The target is the protein component of ribonuclease P from a Patescibacteria bacterium.

Target sequence: MLKKINIIRLKKEFEEIRTRGEIHQSPIFGLVTLDIRSEGESRFGFVISKKISKKAVVRNKIRRLLAESVRVNLKNIKKGYLVLFLVKKEIIGMKFGEVETEVKRMFERMGIKKQEKRLGVEG

Starting minibinder sequence: QEEEEEYTAEEAEEVLAELGYNISIDVLAAIIEDFYGEPAWDVDLGIMDEDGNEIVIIIRKDKNGNITVIIRNADEAEEEQ

In silico complex, binder last:
């Protein structure tokens, strides 16, 4: 479960991500992300439309899977990012391992993961 | 039979501020509209209160642009499908 410090919670944070955020798409969610160049913890938000499911239990399960995927990877994520998840219906029925794999792939594409050693190929 | 209390965007911001969240509902709405491309929608945003309780913020925008917000504990929301 994500701690309050890792949840988007200030008007300024929402305003900044709206005006300066970058959009990234995966088959199961979109991400709106912003590097605020701060030493503070990265903060996350999760938006789930009722069009995805009318059942609150399903929407809460999806949110919890995404939040857990972020939580277990927090130590590998750069500080100072705002990240808003906007969920797509294709996430329905996915298991934690599948969701976590896609979250990690997207974080790597976005450059939000902490720097690692290079593997053989420059570029 | 229990009726849910509905807030305007401004009222919801006041309630959320007491929980430690100064969320701009109008800004969040703009992000949602840009992403889904629809003028009317109904979404959940999950947050955590200071005591570790999972809170769900239900945000609805109708075709006239009117926003209604419902704030519930996550377990309570699951029971009220």

All structures described here were predicted, and every binding outcome was computed from their interfaces rather than measured.

## Variant 1: V56E and A77L

The starting design served as the reference, the running best against which variants were compared. Binder Val56, in strand 2, grazed target Asn60 and Arg63, while Ala77, in helix 3, grazed target Ala56. Changing both was predicted to be tolerated, and the reference stood. Glu56 formed a salt bridge with target Arg59 and Leu77 found no steady partner, but contacts lost elsewhere may have offset the new charge pair.

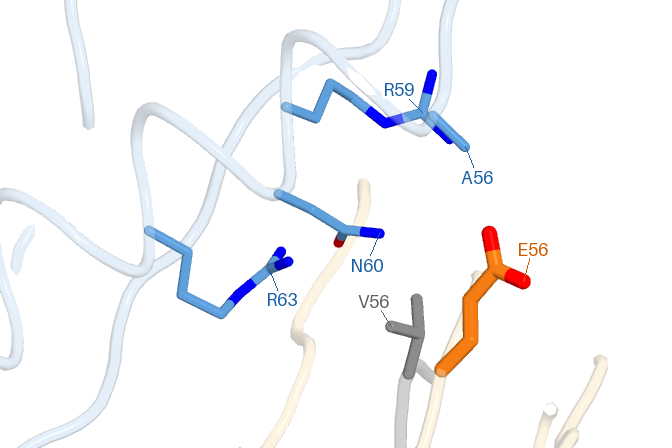
V56E near target Arg59, Asn60 and Arg63, with the old side chain gray, the new one orange and target residues blue. In every panel, a dashed line is a polar contact in that particular model; the text counts only contacts that most of the models share.

## Variant 2: L45V

Binder Leu45, in strand 1, lay only loosely against target Phe46 and Val47. Its replacement by valine gave a predicted gain and became the reference. The pose shifted: Val45 packed against target Val47, and binder Gly46 and Met48 formed backbone hydrogen bonds with target Phe46 and Phe44, respectively. Valine's compact, beta-branched side chain suits strands and probably let the two backbones pair further.

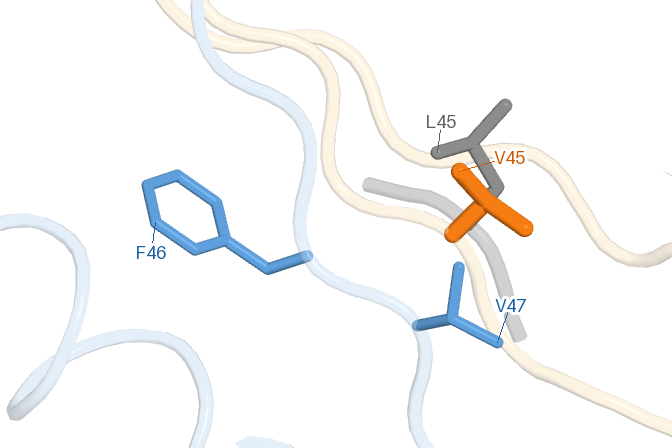
L45V beside target Phe46 and Val47.

## Variant 3: V45L and E80D

Leucine was restored at binder position 45, where valine packed on target Val47, and Glu80, a tail residue without steady contacts, became aspartate. The variant was inferior by the score and was discarded. The pose moved, Leu45 made only glancing contacts, and binder Met48 lost its packing on target Phe44. Asp80 merely brushed target Lys55. Given variant 2, leucine was the likelier cause.

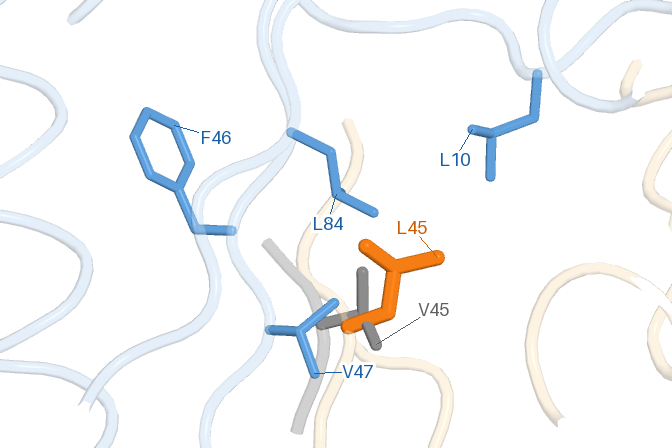
V45L among target Leu10, Phe46, Val47 and Leu84.

## Variant 4: E13G

In binder helix 1, Glu13 formed a salt bridge with target Lys11. With glycine there, predicted affinity fell, so glutamate was retained. Gly13 made no steady contact. The loss may reflect the missing charge pair, glycine's tendency to destabilize helices, or both.

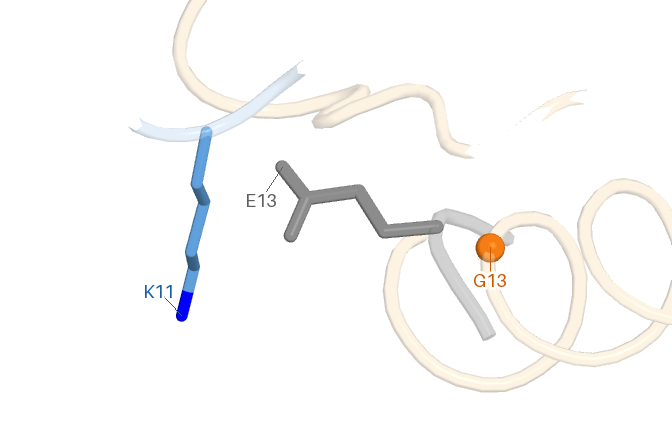
E13G opposite target Lys11.

## Variant 5: E54D

Binder Glu54, in strand 2, bridged to target Arg63 and Arg71. Shortening it to aspartate left predicted affinity about level, and the reference was kept. Asp54 reached only Arg71, suggesting that the Arg63 bridge was dispensable.

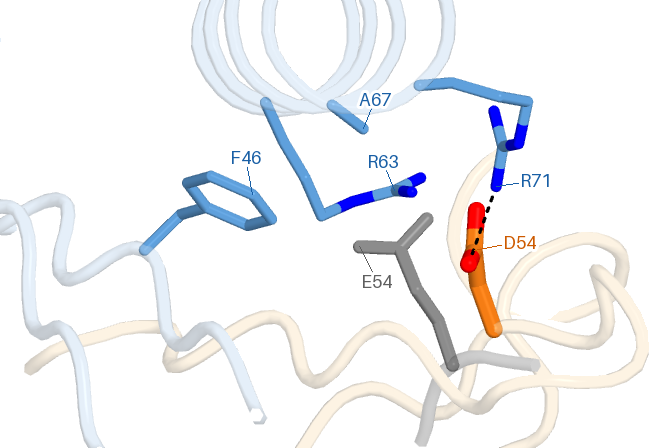
E54D near target Arg63 and Arg71.

## Variant 6: D42E and M48K

Both changes fell in binder strand 1. Asp42 held target Lys50 through packing, a salt bridge and a backbone hydrogen bond. Met48 paired with the backbone of target Phe44 and packed against Phe44, Phe46, Ala67, Val70 and Arg71. The variant scored much like the reference and was not adopted. Glu42 preserved the Lys50 interactions, whereas Lys48, in a shifted pose, lay against target Met1 and Ile7. Regained contacts with target Lys4 and Ile7, made by binder Leu19 and Tyr21, may have compensated for leaving the largely hydrophobic patch.

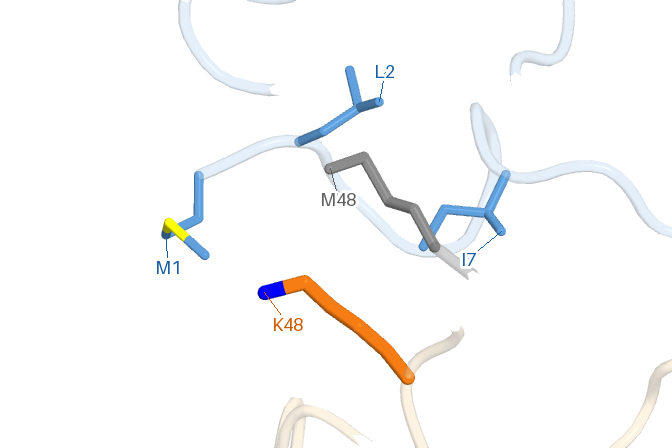
M48K near target Met1, Leu2 and Ile7, with the old binder laid onto the new pose.

## Variant 7: E80L

Leucine replaced Glu80, which had no steady target contact in the binder's tail. The change was predicted to be neutral and was not retained. Leu80 packed on target Val57, but a hydrophobic contact from a presumably mobile terminus may be worth little.

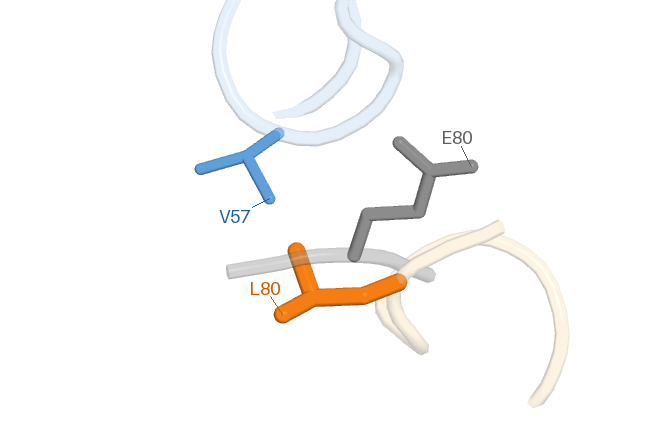
E80L beside target Val57.

## Variant 8: A17E and Y21I

Binder Ala17, in helix 1, skimmed target Leu2, and Tyr21, in the following loop, had no steady partner in the reference pose. Predicted binding was essentially unchanged, and neither change was carried forward. Neither Glu17 nor Ile21 engaged the target steadily, consistent with peripheral positions.

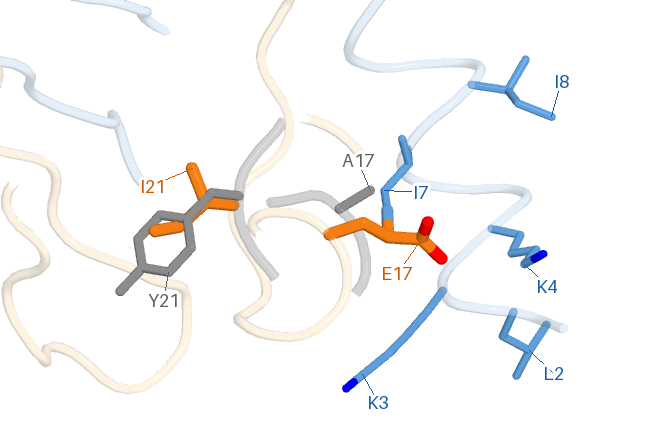
A17E and Y21I near target Leu2, Lys3, Lys4, Ile7 and Ile8.

## Variant 9: N22K

Binder Asn22, in the same loop, packed on target Leu10. Lysine was predicted to be tolerated, leaving the reference in place. Lys22 gave up that packing and only brushed target Arg43, so the Leu10 contact apparently contributed little.

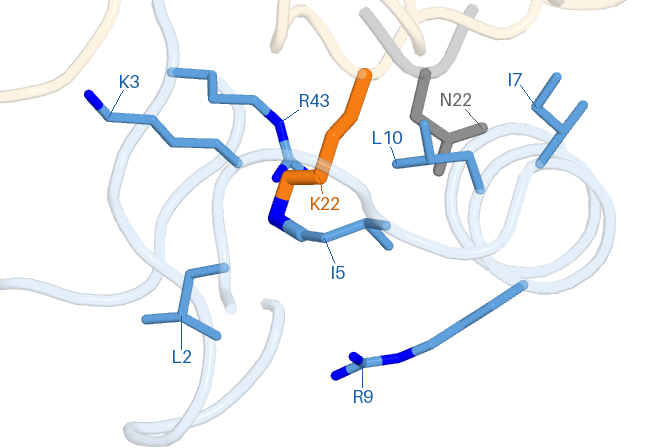
N22K near target Ile7, Arg9, Leu10 and Arg43.

## Variant 10: E18L

Glu18, in binder helix 1, lacked a steady target contact. Substituting leucine brought neither a predicted gain nor a loss, and glutamate stayed. Leu18 also found no partner, which probably explains why exchanging charge for hydrophobicity mattered so little.

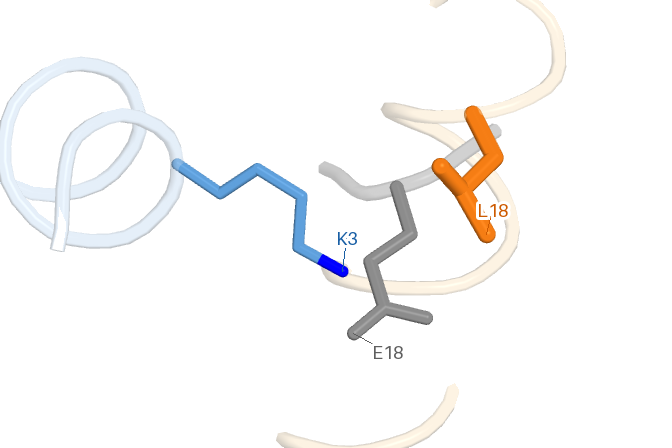
E18L near target Lys3.

## Variant 11: I31M and E80R

Binder Ile31, in helix 2, packed against target Ile17, Leu84 and Leu86, while Glu80 remained unengaged in the tail. The paired changes matched the reference by the score and were set aside. Met31 kept Leu84 and otherwise reached target Phe14, Val32 and Leu34; Arg80 contacted nothing steadily. This nonpolar surface seemed to accommodate either hydrophobic shape.

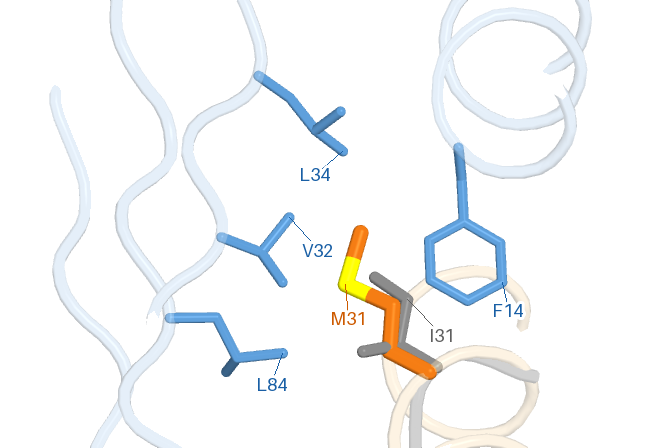
I31M among target Phe14, Val32, Leu34 and Leu84, with the old binder laid onto the new pose.

## Variant 12: Y21F and G46E

Binder Tyr21 had no steady contact from its loop, whereas Gly46, in strand 1, hydrogen-bonded to the backbone of target Phe46. This variant was predicted to bind far more weakly and was rejected. Phe21 remained unengaged. Glu46 kept the backbone bond and formed a salt bridge with target Arg63, while binder Glu54 lost that partner and Gly52 lost its hydrogen bond to target Arg71. These contacts do not readily explain so large a loss. Because position 21 had tolerated isoleucine, crowding by Glu46 was the likelier cause, although it was not tested alone.

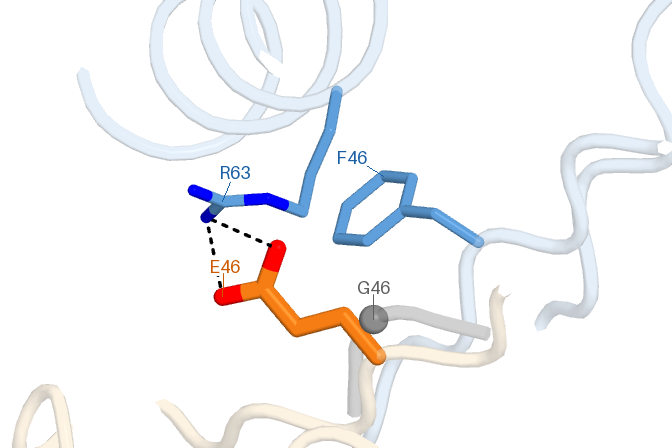
G46E beside target Phe46 and Arg63.

## Variant 13: M48W

Tryptophan replaced binder Met48, the strand 1 residue that paired with target Phe44 and covered the patch around Phe46, Ala67 and Val70. The change was predicted to be damaging, and methionine was retained. In a shifted pose, Trp48 touched target Met1, Ile7, Phe46, Arg63 and Ala67 but lost the backbone bond to Phe44. Lysine had lost that bond too, without a net penalty, so the bulky, rigid ring probably imposed a cost of its own.

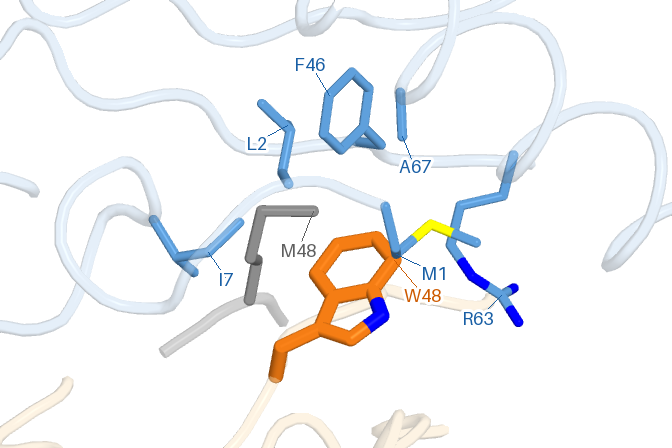
M48W near target Met1, Ile7, Phe46, Arg63 and Ala67, with the old binder laid onto the new pose.

## Variant 14: E76H

Binder Glu76, in helix 3, made no steady target contact. With histidine, predicted affinity held steady, and the reference was unchanged. His76 was equally unengaged, suggesting that this position lay outside the working interface.

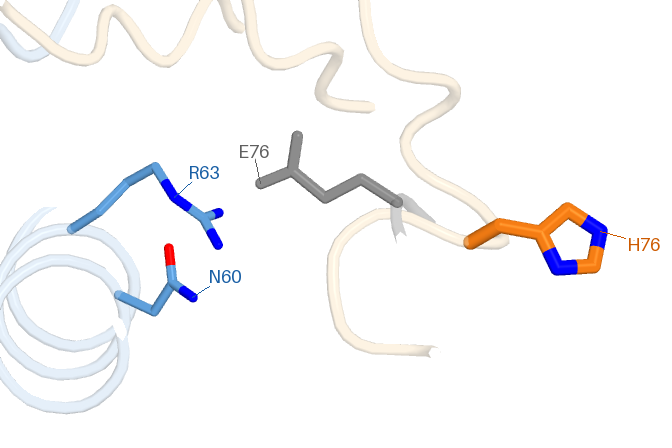
E76H near target Asn60 and Arg63.

## Variant 15: A30I and E54A

Binder Ala30, in helix 2, rested on target Arg18, and Glu54, in strand 2, bridged to target Arg63 and Arg71. Together the changes were predicted to be tolerated, but were not kept. Ile30 packed on target Phe14, while Ala54 lost both salt bridges. Either those bridges contributed little or the new hydrophobic contact compensated for them.

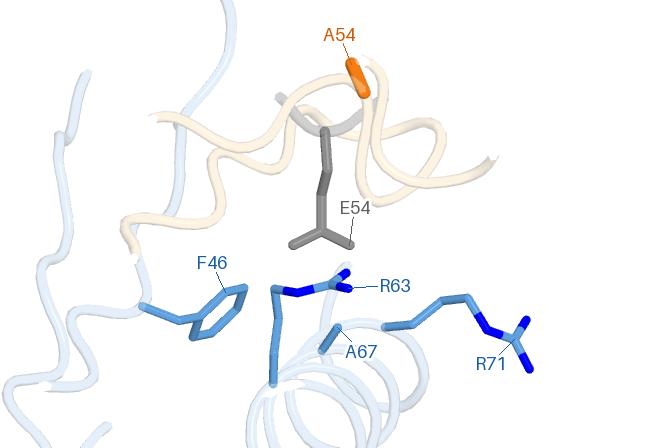
E54A near target Arg63 and Arg71.

## Variant 16: N22P and E78D

Binder Asn22 packed on target Leu10 from the loop before helix 2, and Glu78, in helix 3, had no steady contact in the reference. The variant was predicted to bind more tightly and became the new reference. Pro22 packed on target Arg43, while Asp78 remained unengaged. In helix 2, binder Ile31 and Asp34 gained target Phe14, although Val27 lost it, and Ile31 exchanged target Ile17 for Val32. Proline may have stiffened the loop and reseated the helix, as flexible lysine would not, but neither change was tested separately.

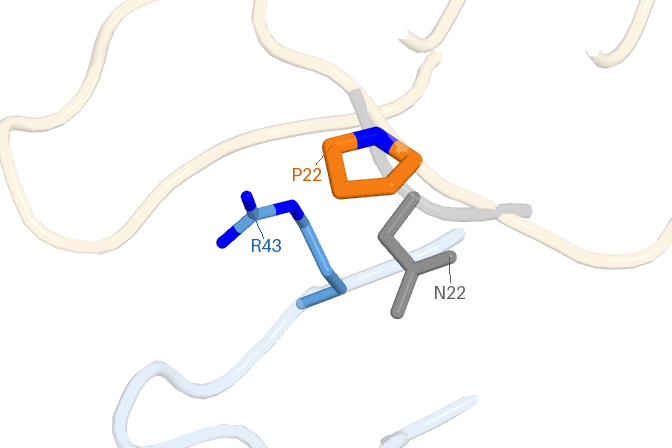
N22P beside target Arg43, with the old binder laid onto the new pose.

## Variant 17: D34E and E50S

Binder Asp34, in helix 2, packed on target Phe14 and formed a salt bridge with Arg18. Glu50, in the loop after strand 1, touched target Glu41, Ser42 and Lys79 and hydrogen-bonded to the Ser42 backbone. The changes made no clear difference to the score and were not adopted. Glu34 kept the Arg18 bridge but exchanged Phe14 for target Ile23; Ser50 touched only Glu41. Relief of repulsion from Glu41 may have balanced the lost contacts.

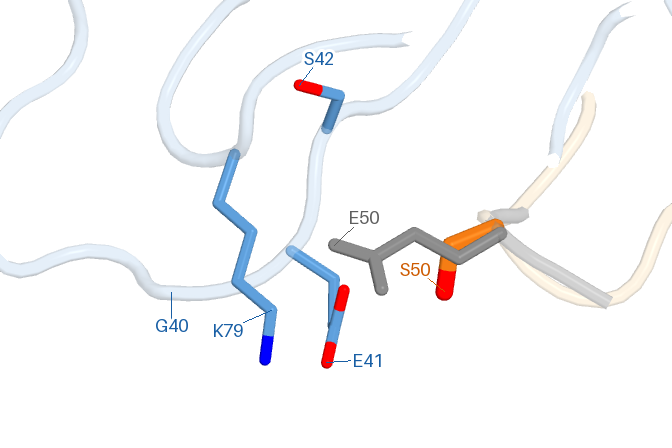
E50S near target Glu41, Ser42 and Lys79.

## The resulting design

Variant 16 was the best design overall. It carried N22P, L45V and E78D, was superior to the start by the score, and had a confidently predicted interface.

Final sequence: QEEEEEYTAEEAEEVLAELGYPISIDVLAAIIEDFYGEPAWDVDVGIMDEDGNEIVIIIRKDKNGNITVIIRNADEADEEQ

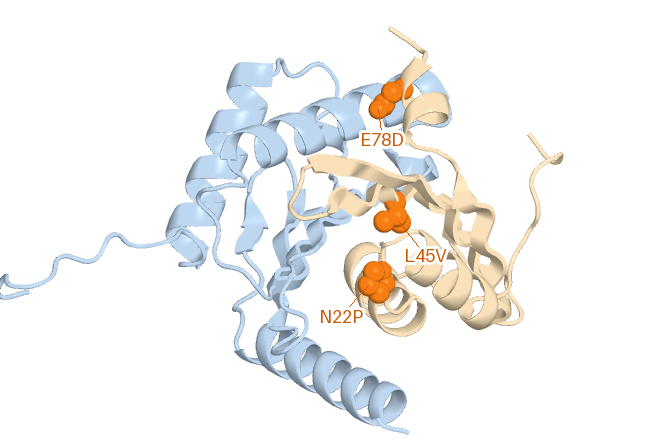
The final complex, with the target pale blue, the binder pale orange and side chains that differ from the start as orange spheres.

The predictions favored a binder strand paired with the target's Phe44 to Lys50 segment through the backbones of binder positions 42, 44, 46 and 48. Along it, they favored compact valine at 45 against target Val47, probably glycine at 46, and a flexible side chain at 48, where methionine covered target Phe46, Ala67 and Val70. Helix 2 supplied a second hydrophobic surface, with binder Leu28, Ile31, Ile32 and Phe35 collectively meeting target Phe14, Val32, Val47, Leu84 and Leu86. Proline at 22, adopted alongside Asp78, appeared to suit the preceding loop.

Acidic side chains at binder positions 34, 38, 42 and 44 complemented target Arg18, Lys51, Lys50 and Arg59, respectively, although none was removed to test its worth. Glutamate was preferred to glycine at 13, whereas the charge at 54 appeared optional, and extra contacts from the tail offered no predicted benefit. The predictions argued against leucine at 45, tryptophan at 48 and, most strongly, glutamate at 46 combined with phenylalanine at 21.